Biochemist: What are the target and the starting design, and how do they sit together?

Structural biologist: The target is a bacterial thiamine pyrophosphate enzyme N-terminal TPP-binding domain-containing protein, possibly just one domain of it. The design is a 76-residue helical minibinder. The structures are models, so every effect on binding is a prediction rather than a measurement.

Target: MVEKILDALNAHNINMATGVPDGWIVPIINGLSNDDRFDYIAAAREEECFGIAAGIAMSGKRVLVVMQNSGFLNSVGAYTTLCQKYQTPFVCLIAHRGGINDANGYDPNKYRSFEAITRGMNLFVHETTWETIATDIPKAMARSEGAGEPSFVTLTDRPAS

Starting design: MSEEAERSLRRIRQLREDIYRLIVRRARSGGKDYEEFVREFQSLADQLQAELAELRKIVRNGGDREALEEYYELFR

Backbone model:
Amino acid sequence: MVEKILDALNAHNINMATGVPDGWIVPIINGLSNDDRFDYIAAAREEECFGIAAGIAMSGKRVLVVMQNSGFLNSVGAYTTLCQKYQTPFVCLIAHRGGINDANGYDPNKYRSFEAITRGMNLFVHETTWETIATDIPKAMARSEGAGEPSFVTLTDRPAS
Amino acid sequence: MSEEAERSLRRIRQLREDIYRLIVRRARSGGKDYEEFVREFQSLADQLQAELAELRKIVRNGGDREALEEYYELFR
Repeated sequence: MVEKILDALNAHNINMATGVPDGWIVPIINGLSNDDRFDYIAAAREEECFGIAAGIAMSGKRVLVVMQNSGFLNSVGAYTTLCQKYQTPFVCLIAHRGGINDANGYDPNKYRSFEAITRGMNLFVHETTWETIATDIPKAMARSEGAGEPSFVTLTDRPAS
Repeated sequence: MSEEAERSLRRIRQLREDIYRLIVRRARSGGKDYEEFVREFQSLADQLQAELAELRKIVRNGGDREALEEYYELFR
């Protein structure tokens, strides 16, 4: 599962990543951190990811951002001032926590707030699955580069064991 | 490639490196002084955007195939 994702990222020259851990995405973060093909930059908090990612994108490299949905909610200001202003392309992989499938934290307010805010900001958001994520991330990167803005890819369920 | 295009490309590559170094320095700072980071980032980003616009003009006006290829290489 994770190795297939890493192979797809590398095949599409997505060799940099930044993020903040969440229980659903920790396996991806660990895979990135332990693989010499990748440079993972852990951020102190989610808003920092967007400045890091914008800078990486502006330097001519591809980057994957990983965080949970509430992390983006905390980061809207940084996103608008650093990513939207400079039209930086990258993919943000979101653990979309709080939905019906979140056994450890059903939180409909967080889930619905993410949906409402991203829709109101007219962001590109694509729901992915653990089965299709290795295909969906590269597609989202290509869309992001063509549009000159980040693409968001959401997981609504935990990884399979 | 014209001397004008070469100078512009060197400035662009330097600005890209400066932005990357800023990002690495920021990551090591543990999140201190976000407003100063934003100011430094935007200063470099504004300069890079201005240089890219200038190179685009040079390439369009000059007919320099090598400069055009280098310009597209920046965006892949």

The binder's first two helices form most of the interface. On helix 1, R16 hydrogen-bonds to the backbone of target M58, I19 and I23 lie over target G55, Y20 meets target M16, and R26 forms a salt bridge with target E48. On helix 2, F37 covers target G51, F41 reaches across target M58, L82 and Y86, and Q42, A45, D46 and Q49 gather around that same tyrosine.

Biochemist: What does Q42M do on helix 2?

Structural biologist: Predicted affinity is essentially unchanged. The glutamine hydrogen-bonds to the backbone of target T81 and rests against Y86. Methionine gives up that bond and lies along target T81, L82, K85 and Y86, while binder V38 loses touch with L82. The gains and losses may cancel, and the starting sequence remains the working design.

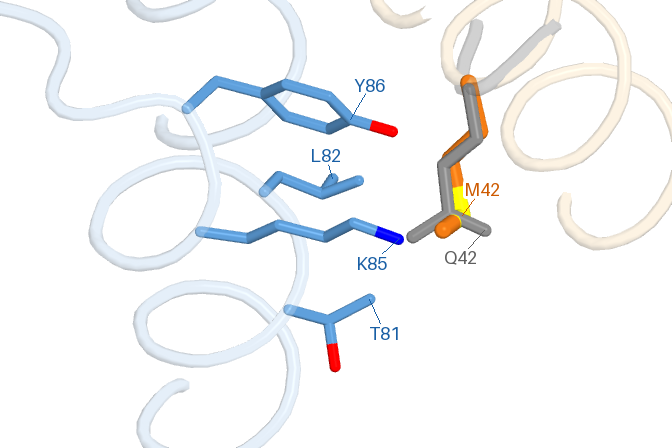
Q42M beside target T81, L82, K85 and Y86, with the old side chain in gray, the new one in orange and target residues in blue. These views use one predicted model apiece and draw its polar contacts as dashes; the description keeps to bonds found in a majority of the models.

Biochemist: And L48R, further along that helix?

Structural biologist: It performs about the same in silico. Arginine leans on target M58 as leucine does, presumably through the nonpolar stretch of its side chain. Nearby, binder I19 picks up M58, and binder R16 trades its hydrogen bond to M58 for one involving target S59. The replacement is not kept.

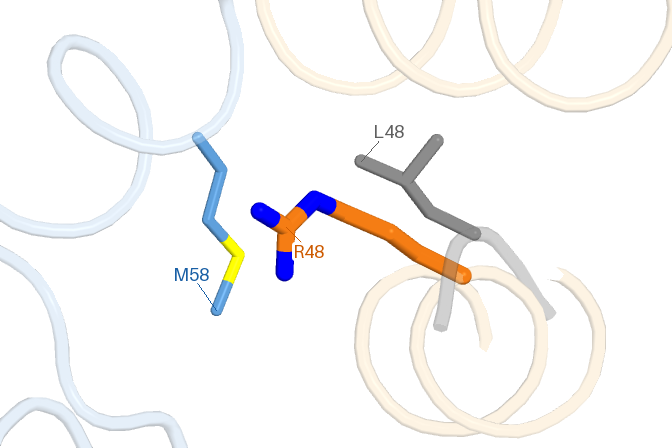
L48R next to target M58.

Biochemist: How do R16N, F37S and R76T fare together?

Structural biologist: They are predicted to diminish binding severely, and are discarded. In the working design, R16 and R76 hydrogen-bond to the backbone of target M58 and G60, respectively, and F37 covers G51. Shorter side chains might fall short of all these partners, but the variant has no reliable placement on the target, so its contacts and the share of each replacement are unknown.

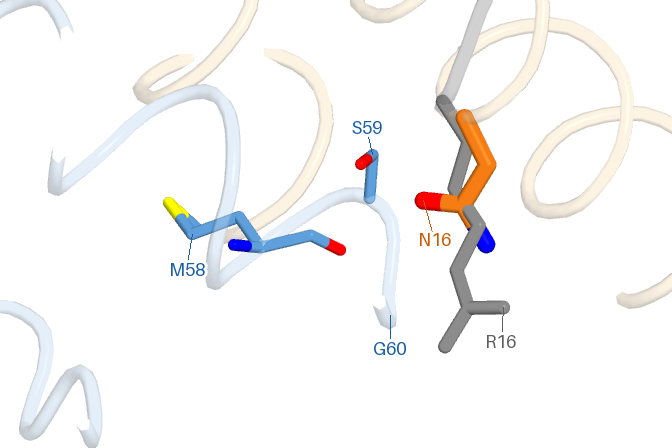
R16N near target M58, S59 and G60.

Biochemist: What about E35A with Q49M?

Structural biologist: There is no appreciable change in predicted binding. Binder position 35 makes no lasting contact as either residue. Methionine at 49 keeps the glutamine's contact with target Y86 and adds M58, and binder A27 now meets target I41. The extra contacts bring no evident benefit, so the working design stands.

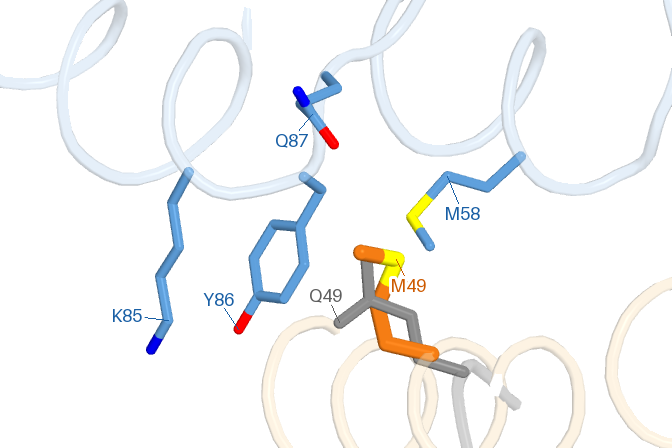
Q49M with target M58, K85, Y86 and Q87.

Biochemist: What happens with F41L?

Structural biologist: Predicted affinity rises, and this becomes the working design. Phenylalanine touches target A54, G55, M58, L82 and Y86, whereas leucine touches just G51 and M58. Binder A27 also settles against target I41. Leucine preserves the hydrophobic character with less bulk, which may let the helices seat more comfortably. A side chain that touches more residues does not necessarily fit better.

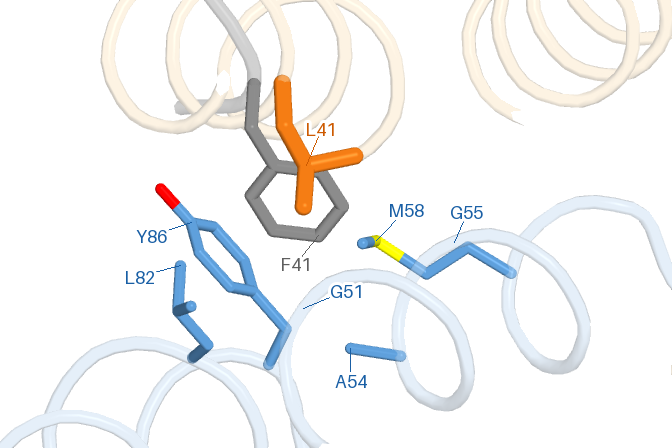
F41L among target G51, A54, G55, M58, L82 and Y86.

Biochemist: Suppose Y34L is combined with F75R?

Structural biologist: The pair outperforms the working design in silico, and both are carried forward. Tyrosine at 34 lies against target E47 and E48, while leucine here contacts only E48. On helix 3, F75 has no persistent partner, and arginine merely grazes target Q87. Binder Y20 gains contact with target S59. These small shifts do not clearly explain the improvement, and neither replacement can be credited alone.

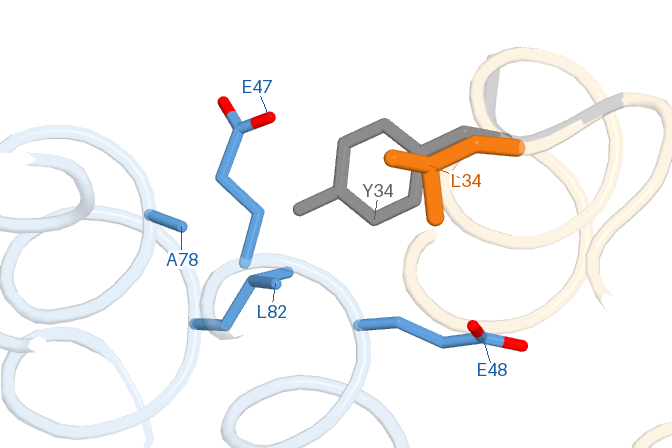
Y34L with target E47, E48, A78 and L82.

Biochemist: What comes of A45Y and D46I?

Structural biologist: Predicted affinity falls sharply, so neither is adopted. In the working design, A45 nestles against target M58 and Y86, while D46 forms a salt bridge with K85 and a hydrogen bond with Y86. Tyrosine may be too large for the alanine's space, and isoleucine can make neither polar interaction. Both explanations are tentative, because the variant yields no dependable model of the complex.

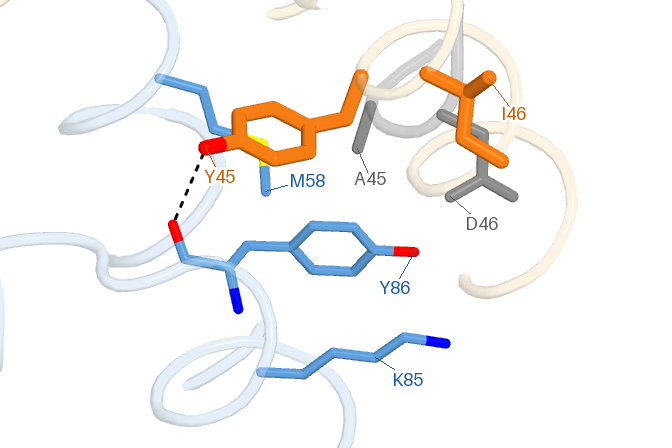
A45Y and D46I beside target M58, K85 and Y86.

Biochemist: Back on helix 1, what does R16Q do?

Structural biologist: Predicted binding holds about level. Glutamine preserves both the hydrogen bond to the backbone of target M58 and the contact with S59, although binder Y20 slips off S59. This suggests that a neutral hydrogen-bond donor with enough reach can do the arginine's job. The working design retains R16.

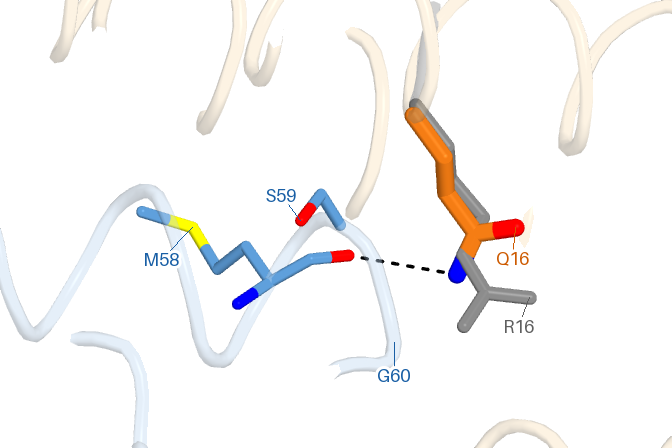
R16Q near target M58, S59 and G60.

Biochemist: And Y20F, I23V and R26Y together?

Structural biologist: That combination is predicted to boost binding, and all three enter the working design. Phenylalanine at 20 keeps the contacts with target M16, S59 and K61, so they do not appear to need the hydroxyl. Valine at 23 still covers target I52, G55 and I56 with a smaller side chain. At 26, the salt bridge to target E48 becomes a hydrogen bond, and the tyrosine also rests on I52. Pairing a polar tip with a nonpolar ring plausibly suits that mixed surface, but the gain belongs to the group.

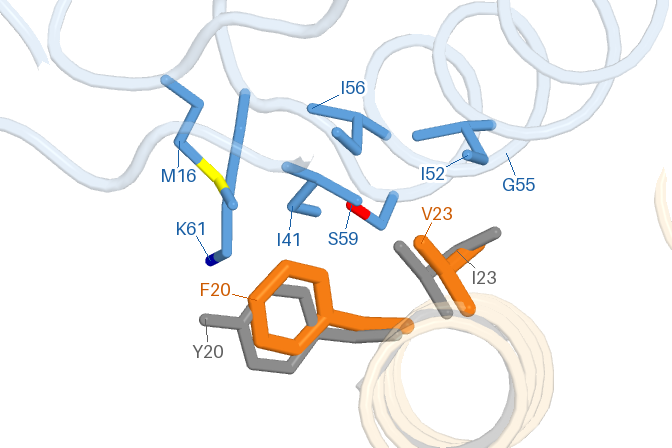
I23V and Y20F with target M16, I41, I52, G55, I56, S59 and K61.

Biochemist: What about K32R with E73R?

Structural biologist: The variant roughly ties with the working design in silico. Binder position 32 is in a loop and 73 is on helix 3, and neither engages the target consistently before or after. That fits the lack of effect, even with a charge reversed. Both are left behind.

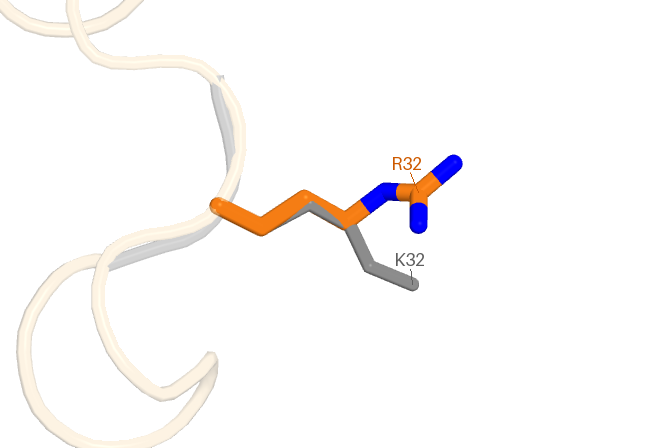
K32R, with no target residue close enough to be drawn.

Biochemist: How does V23F do alongside L34Y?

Structural biologist: It underperforms by a wide margin in silico and is dropped. Phenylalanine at 23 keeps target I52 and I56 and reaches M16 and I41, but leaves G55. The restored tyrosine at 34 hydrogen-bonds to the backbone of target E47 and touches E48 and G51. Meanwhile, binder A27 loses target I41, and binder L41 shifts from G51 to G55. Earlier designs accommodate Y34, so I suspect the large ring at 23 disturbs the fit, though this trial does not separate them.

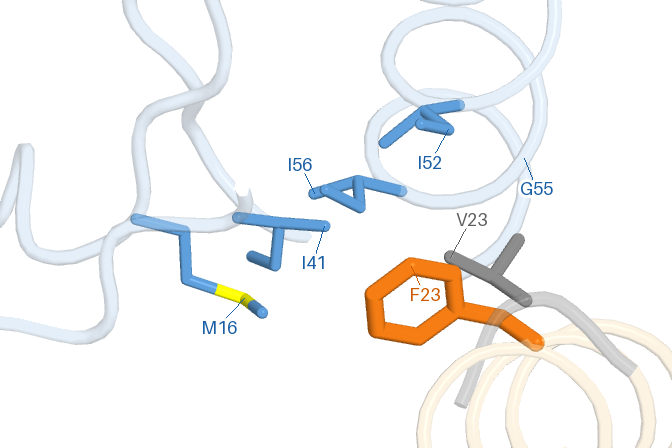
V23F among target M16, I41, I52, G55 and I56.

Biochemist: What is the result of A27M, Q42E and L48F?

Structural biologist: Predicted affinity falls, and the working design stays as it is. Methionine at 27 still meets target I41, and phenylalanine at 48 only brushes M58, as leucine does. Glutamate at 42 keeps target L82 and adds a backbone hydrogen bond with Y86. Binder V23, however, loses target I56. Extra bulk at 27 might lift helix 1 a little, but the contacts do not identify a cause.

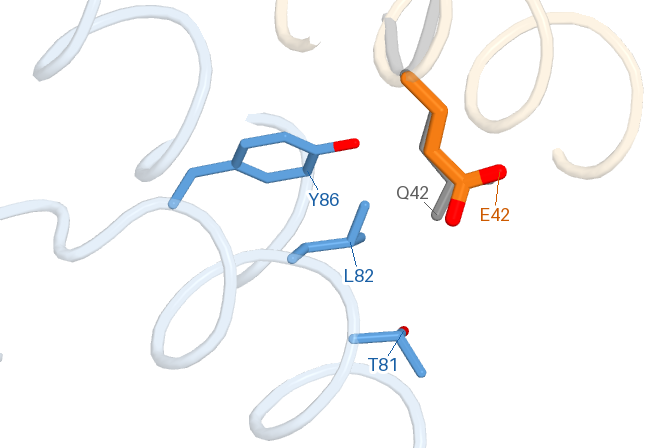
Q42E near target T81, L82 and Y86.

Biochemist: And F20L, L34M and D46P?

Structural biologist: These are predicted to diminish binding, so they are not retained. Leucine at 20 keeps target S59 and K61 but no longer reaches M16. Methionine at 34 contacts target E47 and E48, as leucine does in the working design. Proline at 46 still touches target Y86 but loses the hydrogen bond, and prolines tend to disrupt helices. Binder L41 also loses target G51, while binder L48 sits more firmly on M58. Several of these changes could contribute.

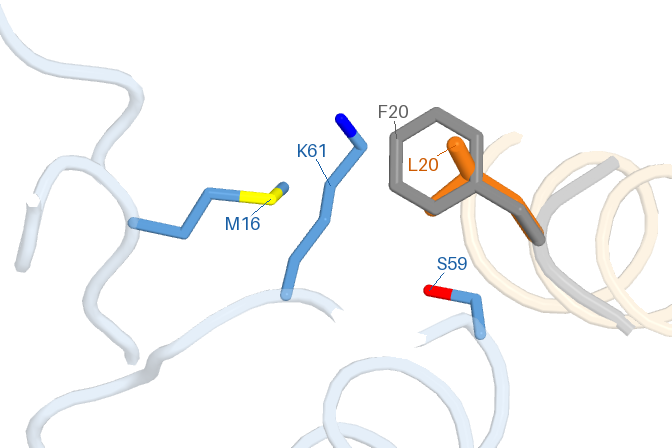
F20L beside target M16, S59 and K61.

Biochemist: What does R16Y do by itself?

Structural biologist: It underperforms in silico, and arginine stays. Tyrosine maintains the contact with target S59 but loses the hydrogen bond to the M58 backbone. Since glutamine keeps that bond with no predicted penalty, the bond probably matters here. A rigid ring may be unable to aim its hydroxyl at the same backbone oxygen.

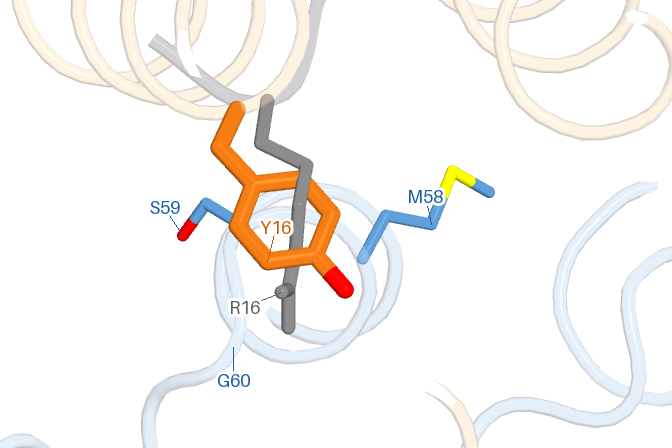
R16Y near target M58, S59 and G60.

Biochemist: And when R16Y comes with F20D and D46Y?

Structural biologist: Predicted affinity falls steeply, and the set is rejected. No credible bound arrangement emerges, so I can only reason from the old contacts. Aspartate at 20 would put a charge where a ring meets target M16, and tyrosine at 46 would remove the carboxylate that bonds to target Y86. The loss exceeds that of R16Y alone, suggesting that one or both add to it.

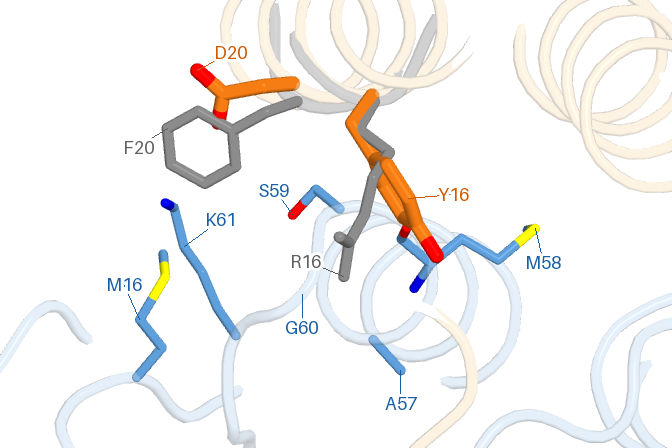
F20D and R16Y, with the variant laid onto the earlier design's pose, near target M16, M58, S59 and K61.

Biochemist: How about Y26L with F37M?

Structural biologist: They are predicted to diminish binding greatly, and neither is taken up. Leucine at 26 loses the hydrogen bond to target E48 and only skims I52. Methionine at 37 has no stable contact, whereas phenylalanine covers target G51 and I52. Binder A27 also loses target I41. New contacts from binder L41 to target L82 and binder Q42 to target Y86 apparently cannot compensate. The two rings seem to secure this patch, though their separate contributions are unresolved.

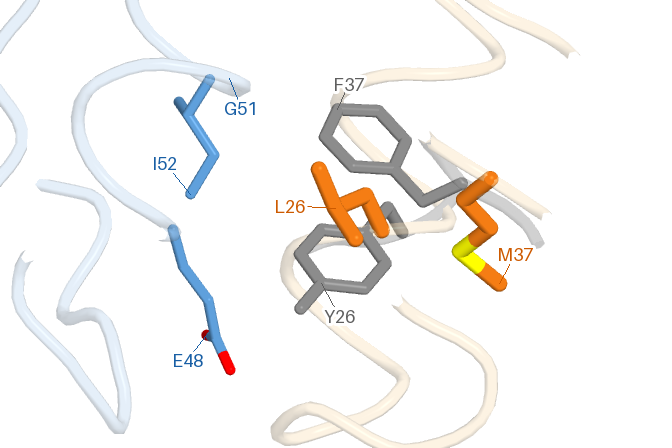
Y26L and F37M with target E48, G51 and I52.

Biochemist: Which design comes out best overall?

Structural biologist: The one carrying Y20F, I23V, R26Y, Y34L, F41L and F75R. It far outperforms the starting design in silico, and its interface is modeled with confidence.

Final design: MSEEAERSLRRIRQLREDIFRLVVRYARSGGKDLEEFVRELQSLADQLQAELAELRKIVRNGGDREALEEYYELRR

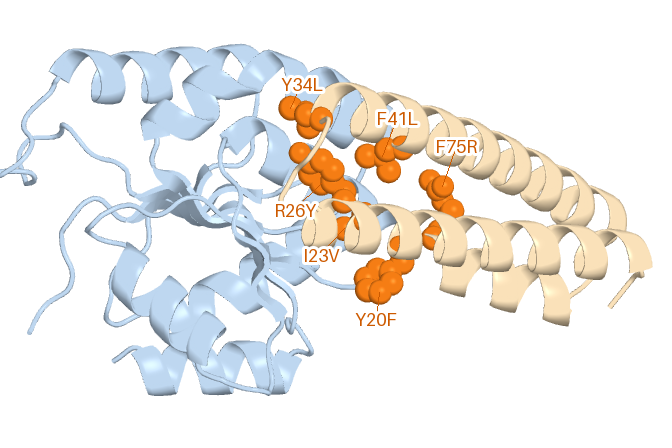
The whole final complex, with the target in pale blue, the binder in pale orange and side chains that differ from the start as orange spheres.

Biochemist: So what does this target want from a binder?

Structural biologist: The predictions favor a close hydrophobic fit over the target helix bearing G51, I52, G55 and M58, where the glycines leave room for a binder to approach. Binder I19, V23, F37 and L41 cover it, with leucine preferred to phenylalanine at 41. Binder F20 reaches target M16, V38 meets L82, and small alanines at 27 and 45 sit against I41 and Y86, respectively.

Around that core, the models favor well-placed polar groups: arginine or glutamine at binder position 16 for the target M58 backbone, tyrosine at 26 for E48 and I52, and aspartate at 46 for Y86. Extra nonpolar contact from 42 or 49 brings no clear gain.

They argue against tyrosine at 16. Less certainly, because those replacements come in groups, they also disfavor bulky residues at 23, 27 and 45, removing the rings at 20, 26 and 37, and giving up the aspartate at 46.